Interviewer: The target is 4-hydroxy-4-methyl-2-oxoglutarate aldolase, with this sequence: MTVSTADLWDERGPELESIALNFGDFGAKDSFSGPARTVRCYQDNALAKSTLSQPSDGAVLIIDGGGSIATALMGDMIAELAVSNGWAGVVINGAVRDRVALSSMGLGIKALASNPRKSAKTGEGELDVTLEIGGATIRPGAMVFADPDGVVVEK

The starting minibinder is: SRREELKRLEKMLKRFVEEDEEYFNESVPKMSKKQIKEFLELNKITFNYLQKNLKKYEDLGVSEEAKENLKKYKEILEGMEEKIKQ

Backbone model:
């Protein structure tokens, strides 16, 4: 699906929320959409890794890393899990690593920055909870739409 | 291609085994049983994904290194189970 988020906002704005964060595009796809799955974690990527290890049927995983860019929540191998399992994209309130490898993957990747430092892997966090990021409320199952202008989600 | 997918899965397996072995040796001794249990449960999901998907390509010949890495991954997970039991 390639509907622009600007056009979508003009048509359906009262039904949408915009995530007001300064995302970069780190994957080969700068436009993607799908129903939300959510993870909340802090400098710990074990929950995101296990979630992306499961089939998705075109979902978008929203990872709320609390805005920390001090450690990366996703690198090339975890992104390959996402591609293999049919994820449309990943939206990260946090950092990634391996950006050269990520740039050639058939996956949408929104993130704040890159950082080569690994995150912890204890598994602390919450799966499929409602997130509050960038002024938006993101409920599991809500449709997510992303393109170069940003990310919008259904209320 | 199927061959490229097998190669990618074998690479993933190697990388994840190395990562978990490092974590088992360096971090797990400092973790609570609750933390180890959570880590174990999440890693079982990734292990099951790799095992299931490598099985799909058995007809192409899974490398001996990949077979050894599956065995090692299972041993690491069993080691975590032992830590939980005290």
């Amino acid at each position: 699906m390639t509907v622009s988020t600007a056009d979508l906002w003009d048509e359906r704005g009262p039904e949408l929320e915009s995530i007001a964060l300064n995302f970069g595009d780190f994957g080969a796809k700068d436009s993607f959409s799908g129903p939300a799955r959510t993870v909340r974690c802090y400098q710990d990527n074990a929950l995101a890794k296990s979630t992306l290890s499961q089939p998705s049927d075109g979902a978008v995983l929203i990872i709320d890393g609390g805005g920390s860019i001090a450690t990366a929540l996703m690198g090339d191998m975890i992104a390959e899990l996402a591609v293999s399992n049919g994820w449309a994209g990943v939206v990260i309130n946090g950092a990634v690593r391996d950006r050269v490898a990520l740039s050639s993957m058939g996956l949408g990747i929104k993130a704040l920055a890159s950082n080569p430092r690994k995150s912890a892997k204890t598994g602390e966090g919450e799966l499929d909870v409602t997130l509050e990021i960038g002024g938006a409320t993101i409920r599991p199952g809500a449709m997510v739409f992303a393109d170069p202008d940003g990310v919008v989600v259904e209320k | 291609s199927r061959r490229e997918e097998l190669k990618r899965l074998e690479k993933m397996l190697k990388r994840f085994v190395e990562e978990d072995e490092e974590y088992f040796n360096e971090s797990v001794p400092k973790m609570s049983k609750k933390q180890i249990k959570e880590f174990l449960e999440l890693n079982k999901i990734t292990f099951n994904y790799l095992q299931k998907n490598l099985k799909k390509y058995e007809d192409l010949g899974v490398s001996e290194e990949a077979k050894e890495n599956l065995k090692k991954y299972k041993e690491i997970l069993e080691g975590m189970e032992e830590k939980i039991k005290q």

Every structure and outcome here is a model's prediction, not an experimental result.

Suppose the binder takes the swap E19Y. What happens to binding?

Designer: Predicted binding decreases. Glu19, on the binder's first helix, lies against the target's Lys121 and forms a salt bridge with it. Tyrosine cannot supply that negative charge, which may explain the loss, though the mutant can't be placed reliably on the target. The starting design remains the current lead.

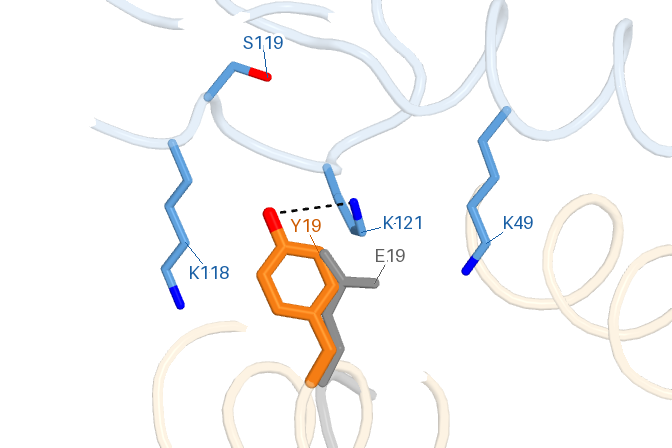
E19Y near the target's Lys49, Lys118 and Lys121, with the old side chain gray, the new one orange and target residues blue. Dashes in these pictures mark polar contacts in a single prediction; some don't hold up in repeat predictions, and the text doesn't count them.

Interviewer: Is the I45T/T46N mutant worse at binding than the current lead?

Designer: Yes, it is predicted to be worse. On the binder's second helix, Ile45 rests against the target's Ser50, Ser53 and Gln54, while Thr46 touches the target's Lys49 and hydrogen-bonds to Ser53. The mutant's position is uncertain, and with both residues changed together, neither can be singled out.

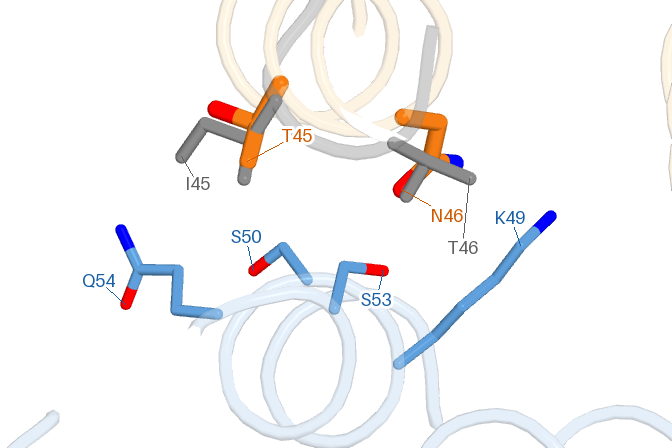
I45T/T46N overlaid on the earlier design's pose, beside the target's Lys49, Ser50, Ser53 and Gln54.

Interviewer: Should Y49N be considered a gain-of-binding mutant?

Designer: No, it is expected to lose binding. The binder's Tyr49, on the second helix, covers the target's Leu81, Ser84 and Asn85 and hydrogen-bonds to Ser84. Asparagine is probably too small and polar to replace the ring, although there is no dependable pose to confirm that.

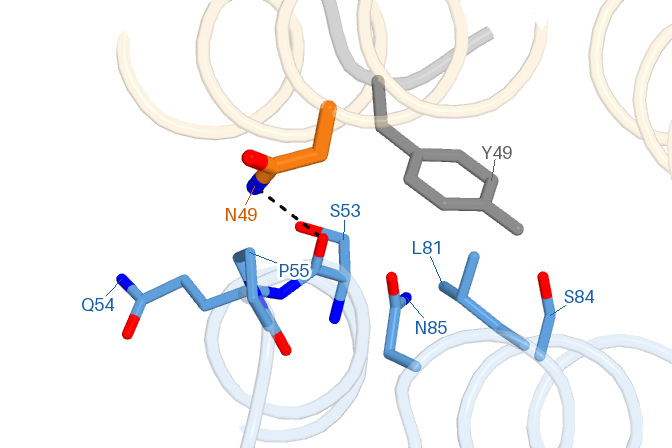
Y49N with the target's Ser53, Leu81, Ser84 and Asn85.

Interviewer: What happens to binding with E38T?

Designer: Predicted binding increases greatly, and this mutant becomes the current lead. Glu38, on the binder's second helix, has no consistent partner, whereas threonine settles against Gly123 in a target loop. A short, neutral side chain plausibly fits better there, especially with the target's acidic Glu124 next in the chain. The gain comes even though the binder's Lys11 leaves the target's Met77, and its Tyr23 loses a hydrogen bond to the backbone of the target's Thr122.

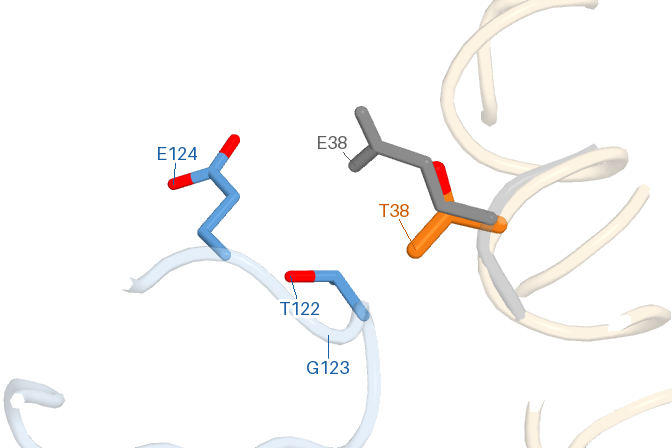
E38T beside the target's Thr122, Gly123 and Glu124.

Interviewer: Does R8M/F16M bind less well than that lead?

Designer: Yes, its computed binding is worse. On the binder's first helix, Met8 keeps arginine's contact with the target's Glu80 but lacks its hydrogen bond to Ser84. The binder's Phe16 spans the target's Lys49, Met77 and Leu81, of which methionine reaches only Met77. The binder's Asp20 also switches its salt bridge from the target's Lys49 to Lys121. Either swap could be responsible.

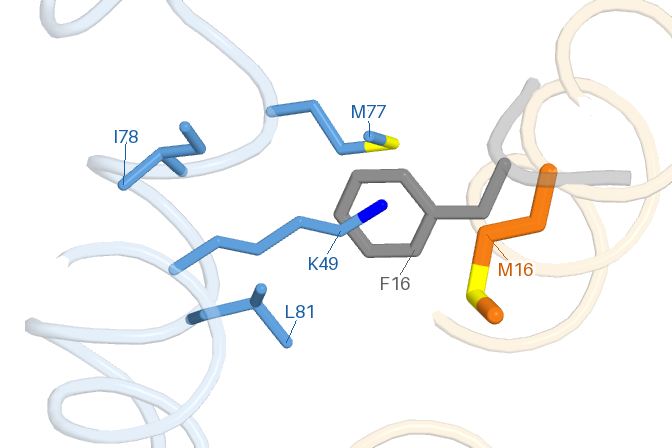
F16M among the target's Lys49, Met77, Ile78 and Leu81.

Interviewer: Does F16I count as a gain in binding?

Designer: No, the predicted loss is large. The mutant finds no convincing position, so its contacts are unknown. Isoleucine is hydrophobic but short and branched near the backbone, and it probably cannot fill the space that the flat ring occupies.

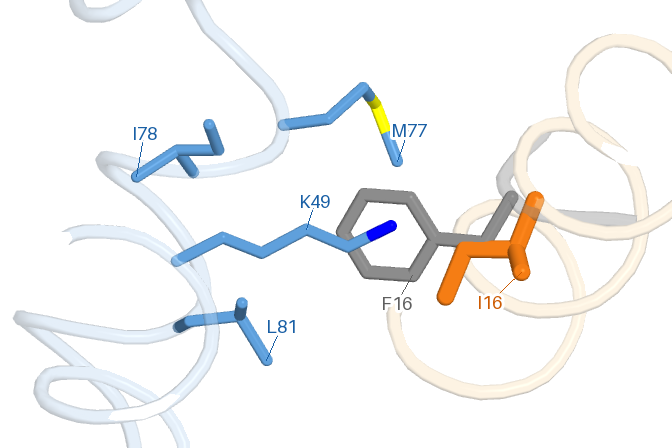
F16I overlaid on the earlier design's pose, with the target's Lys49, Met77, Ile78 and Leu81.

Interviewer: If T46I goes in, how does binding respond?

Designer: Modelled binding falls sharply. Isoleucine replaces the hydroxyl of the binder's Thr46 with a larger, nonpolar group, so the side chain can no longer hydrogen-bond to the target's Ser53. With no trustworthy pose, I can only infer that this spot favors threonine's compact shape and hydroxyl, which also fits the earlier mutant containing T46N.

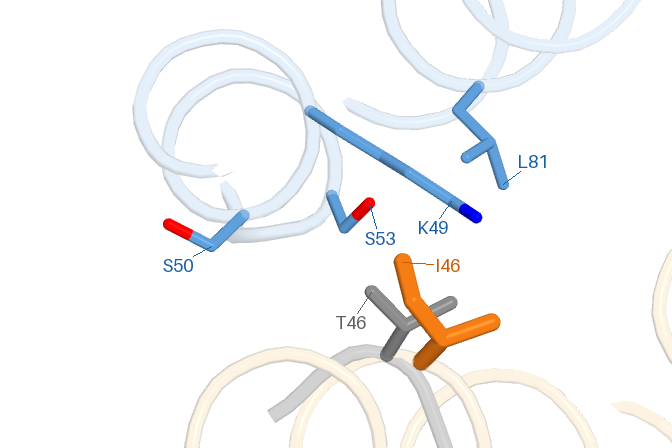
T46I near the target's Lys49, Ser50, Ser53 and Leu81.

Interviewer: Is F16L a weaker binder than the current lead?

Designer: Yes, it is predicted to be far weaker. Like methionine, leucine keeps the target's Met77 but misses Lys49 and Leu81. The binder's Tyr49 also slips off the target's Ser53. Together, the replacements at position 16 suggest that hydrophobicity is not enough without the ring's breadth.

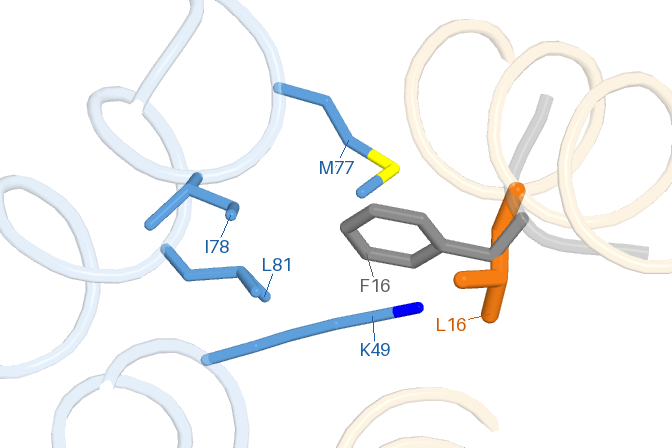
F16L with the target's Lys49, Met77, Ile78 and Leu81.

Interviewer: Would you call F39L/Y49F a gain-of-binding mutant?

Designer: Yes, it gains predicted binding, and both swaps join E38T in the current lead. On the binder's second helix, Phe39 presses against the target's Lys121, while leucine only grazes Lys121 and Thr122. The binder's Phe49 gives up tyrosine's hydrogen bond to the target's Ser84 but lies against Ser53, Leu81, Ser84 and Asn85, so the hydroxyl appears dispensable. The binder's Lys11 also returns to the target's Met77. I can't assign the gain to either swap alone.

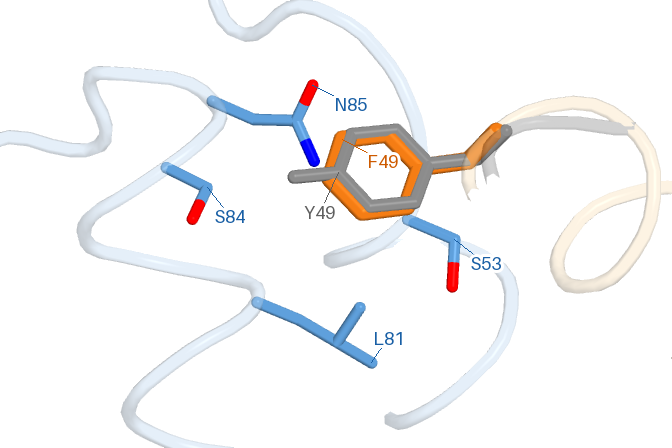
Y49F beside the target's Ser53, Leu81, Ser84 and Asn85.

Interviewer: What does M12L do to binding?

Designer: Predicted binding stays about level, so the lead keeps Met12. This first-helix residue touches the target's Met77, Glu80 and Leu81, and leucine retains Met77 and Glu80. Gains elsewhere may compensate, including the binder's Arg8 meeting the target's Glu80 and its Thr46 meeting the target's Lys49.

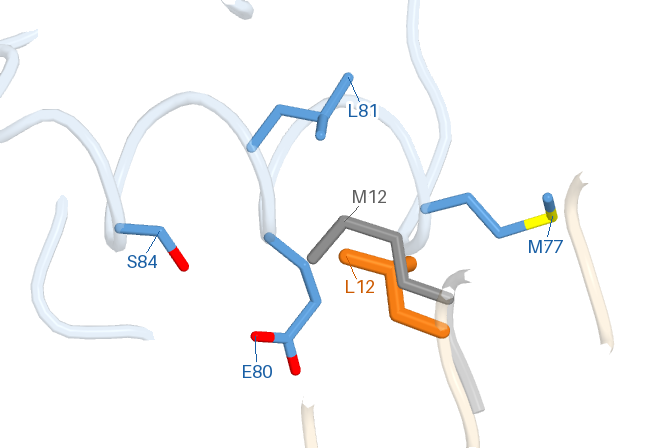
M12L near the target's Met77, Glu80, Leu81 and Ser84.

Interviewer: Is E19S/Q35H worse at binding than the current lead?

Designer: Yes, it is modelled as worse. The binder's Ser19 loses the salt bridge to the target's Lys121 and merely brushes Met77. On the second helix, His35 sits more firmly than glutamine against the target's Thr122 and Glu124, hydrogen-bonding to the latter. The lost charge may outweigh that, though this mutant doesn't separate the swaps.

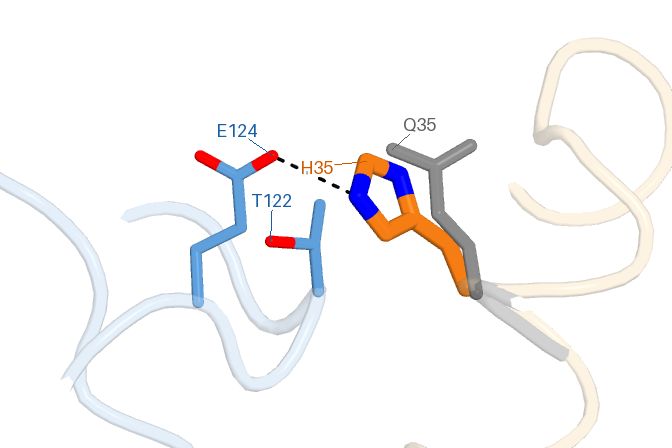
Q35H with the target's Thr122 and Glu124.

Interviewer: Should M12W be classed as gaining binding?

Designer: No, it is expected to lose a great deal. Tryptophan keeps the target's Met77 and Glu80 but trades Leu81 for Asp76, and the binder's Phe49 leaves the target's Ser53. Since leucine also misses Leu81 without an evident penalty, the likelier problem is tryptophan's bulk disturbing the fit.

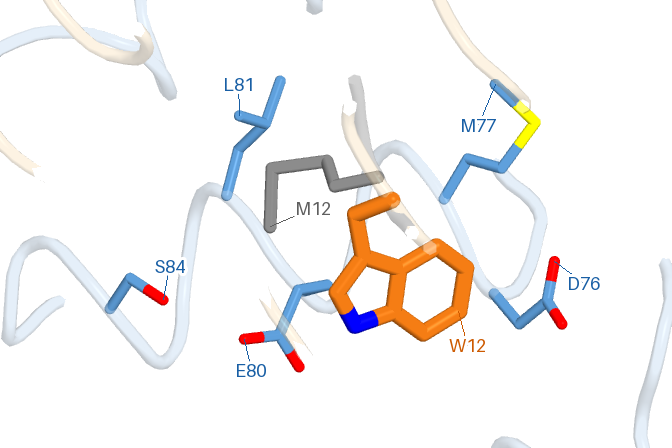
M12W among the target's Asp76, Met77, Glu80 and Leu81.

Interviewer: Suppose R15P is introduced. Where does binding go?

Designer: It goes down in the prediction. The binder's Arg15 forms a salt bridge with the target's Asp76 and leans on Met77, and proline keeps only the Met77 contact. Proline may also distort the first helix, which would fit the binder's Glu19 shifting toward the target's Lys118 and its Met12 losing the target's Leu81.

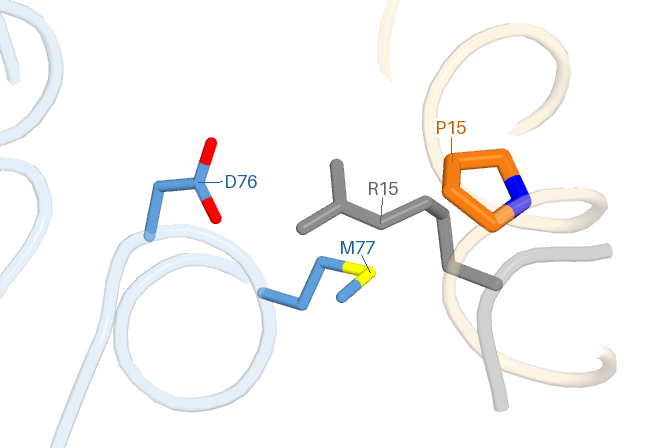
R15P beside the target's Asp76 and Met77.

Interviewer: Does E19N bind more poorly than the current lead?

Designer: Yes, its computed binding is much poorer. Asparagine touches the target's Met77 and hydrogen-bonds to Lys118, but the salt bridge to Lys121 is gone. Tyrosine, serine and asparagine all lack glutamate's charge, which points to that charge as the useful feature of binder position 19.

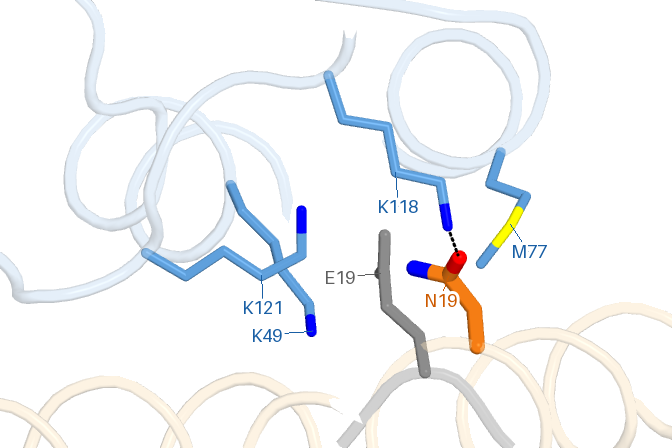
E19N with the target's Lys49, Met77, Lys118 and Lys121.

Interviewer: Is Y23T a gain-of-binding swap?

Designer: Yes, it gains modelled binding and is carried into the current lead. Tyr23, on the binder's first helix, rests on the target's Lys121, which threonine hardly reaches, so the local contacts don't explain the gain. Removing the ring may let the binder resettle. Its Glu22 gains a salt bridge to the target's Lys118, its Leu39 meets the target's Thr122, and its Leu42 backbone hydrogen-bonds to the target's Ser50. Some contacts lapse, however, including that of the binder's Thr38 with the target's Gly123.

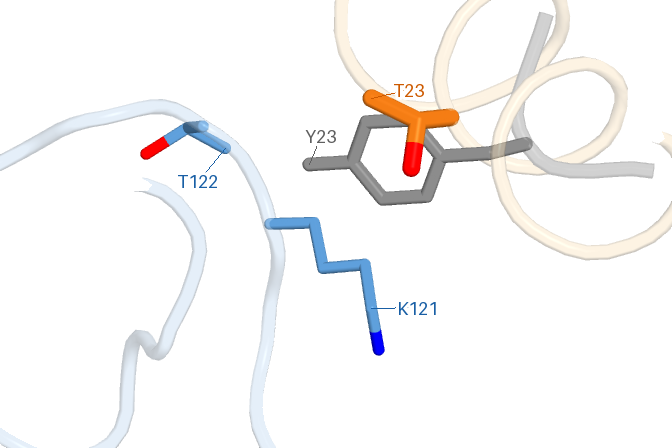
Y23T near the target's Lys121 and Thr122.

Interviewer: How does binding change with M31Y?

Designer: Predicted binding decreases. Met31, in a binder loop, touches the target's Thr122. Tyrosine does too, and adds a hydrogen bond to the backbone of the target's Lys121. However, the binder's Leu39 moves from the target's Thr122 to Lys121, and its Leu42 loses the bond to the target's Ser50. Other contacts appear as well, so the cause is unclear.

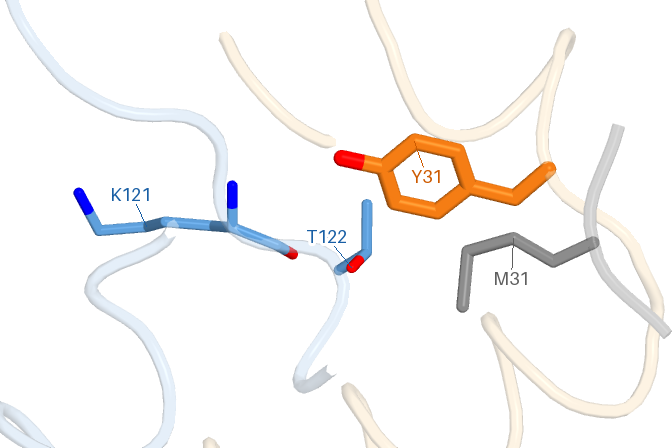
M31Y beside the target's Lys121 and Thr122.

Interviewer: With Y23T now in place, is M12L worse at binding than the current lead?

Designer: No, it is predicted to be roughly equivalent, and Met12 stays. Leucine again keeps the target's Met77 and Glu80 without reaching Leu81. Elsewhere, the binder's Glu19 adds a salt bridge to the target's Lys49 while its Leu42 loses the bond to the target's Ser50, changes that may offset each other.

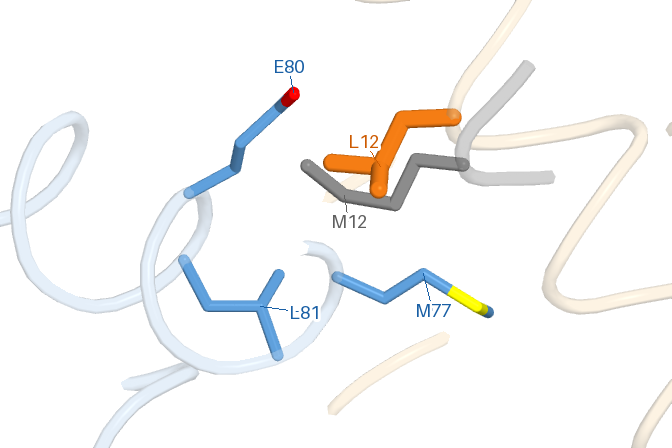
M12L with the target's Met77, Glu80 and Leu81.

Interviewer: Which design is best overall?

Designer: The one carrying Y23T/E38T/F39L/Y49F. It is predicted to bind far better than the start, with a confidently modelled interface. Its sequence is: SRREELKRLEKMLKRFVEEDEETFNESVPKMSKKQIKTLLELNKITFNFLQKNLKKYEDLGVSEEAKENLKKYKEILEGMEEKIKQ

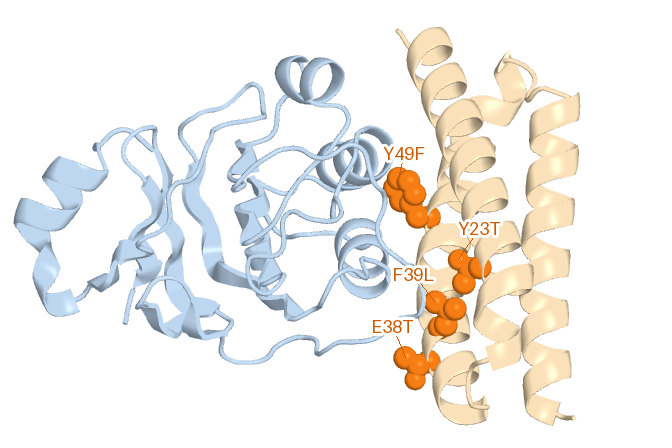
The whole final complex, with the target pale blue, the binder pale orange and side chains that differ from the start as orange spheres.

Interviewer: What does this target want from a binder?

Designer: The predictions favor a hydrophobic center bordered by complementary charges. On the binder's first helix, that means the Phe16 ring against the target's Lys49, Met77, Ile78 and Leu81, with a medium-sized methionine or leucine at position 12. Around them, the binder's Arg15 pairs with the target's Asp76, and its acidic Glu19, Asp20 and Glu22 pair with the target's Lys121, Lys49 and Lys118, respectively. The last two pairings rest on modelled contacts alone.

On the second helix, they favor Thr46 bonding to the target's Ser53, an aromatic ring at position 49 over the target's Leu81, Ser84 and Asn85, and the nonpolar Leu42 and Ile45 alongside. Near the target's loop from Lys121 to Glu124, smaller binder residues do well: threonine at 38 and 23, and leucine at 39, at least when paired with Phe49.

They disfavor removing the ring at binder position 16 or 49, neutralizing Glu19, and placing tryptophan at 12, proline at 15, tyrosine at 31 or isoleucine at 46.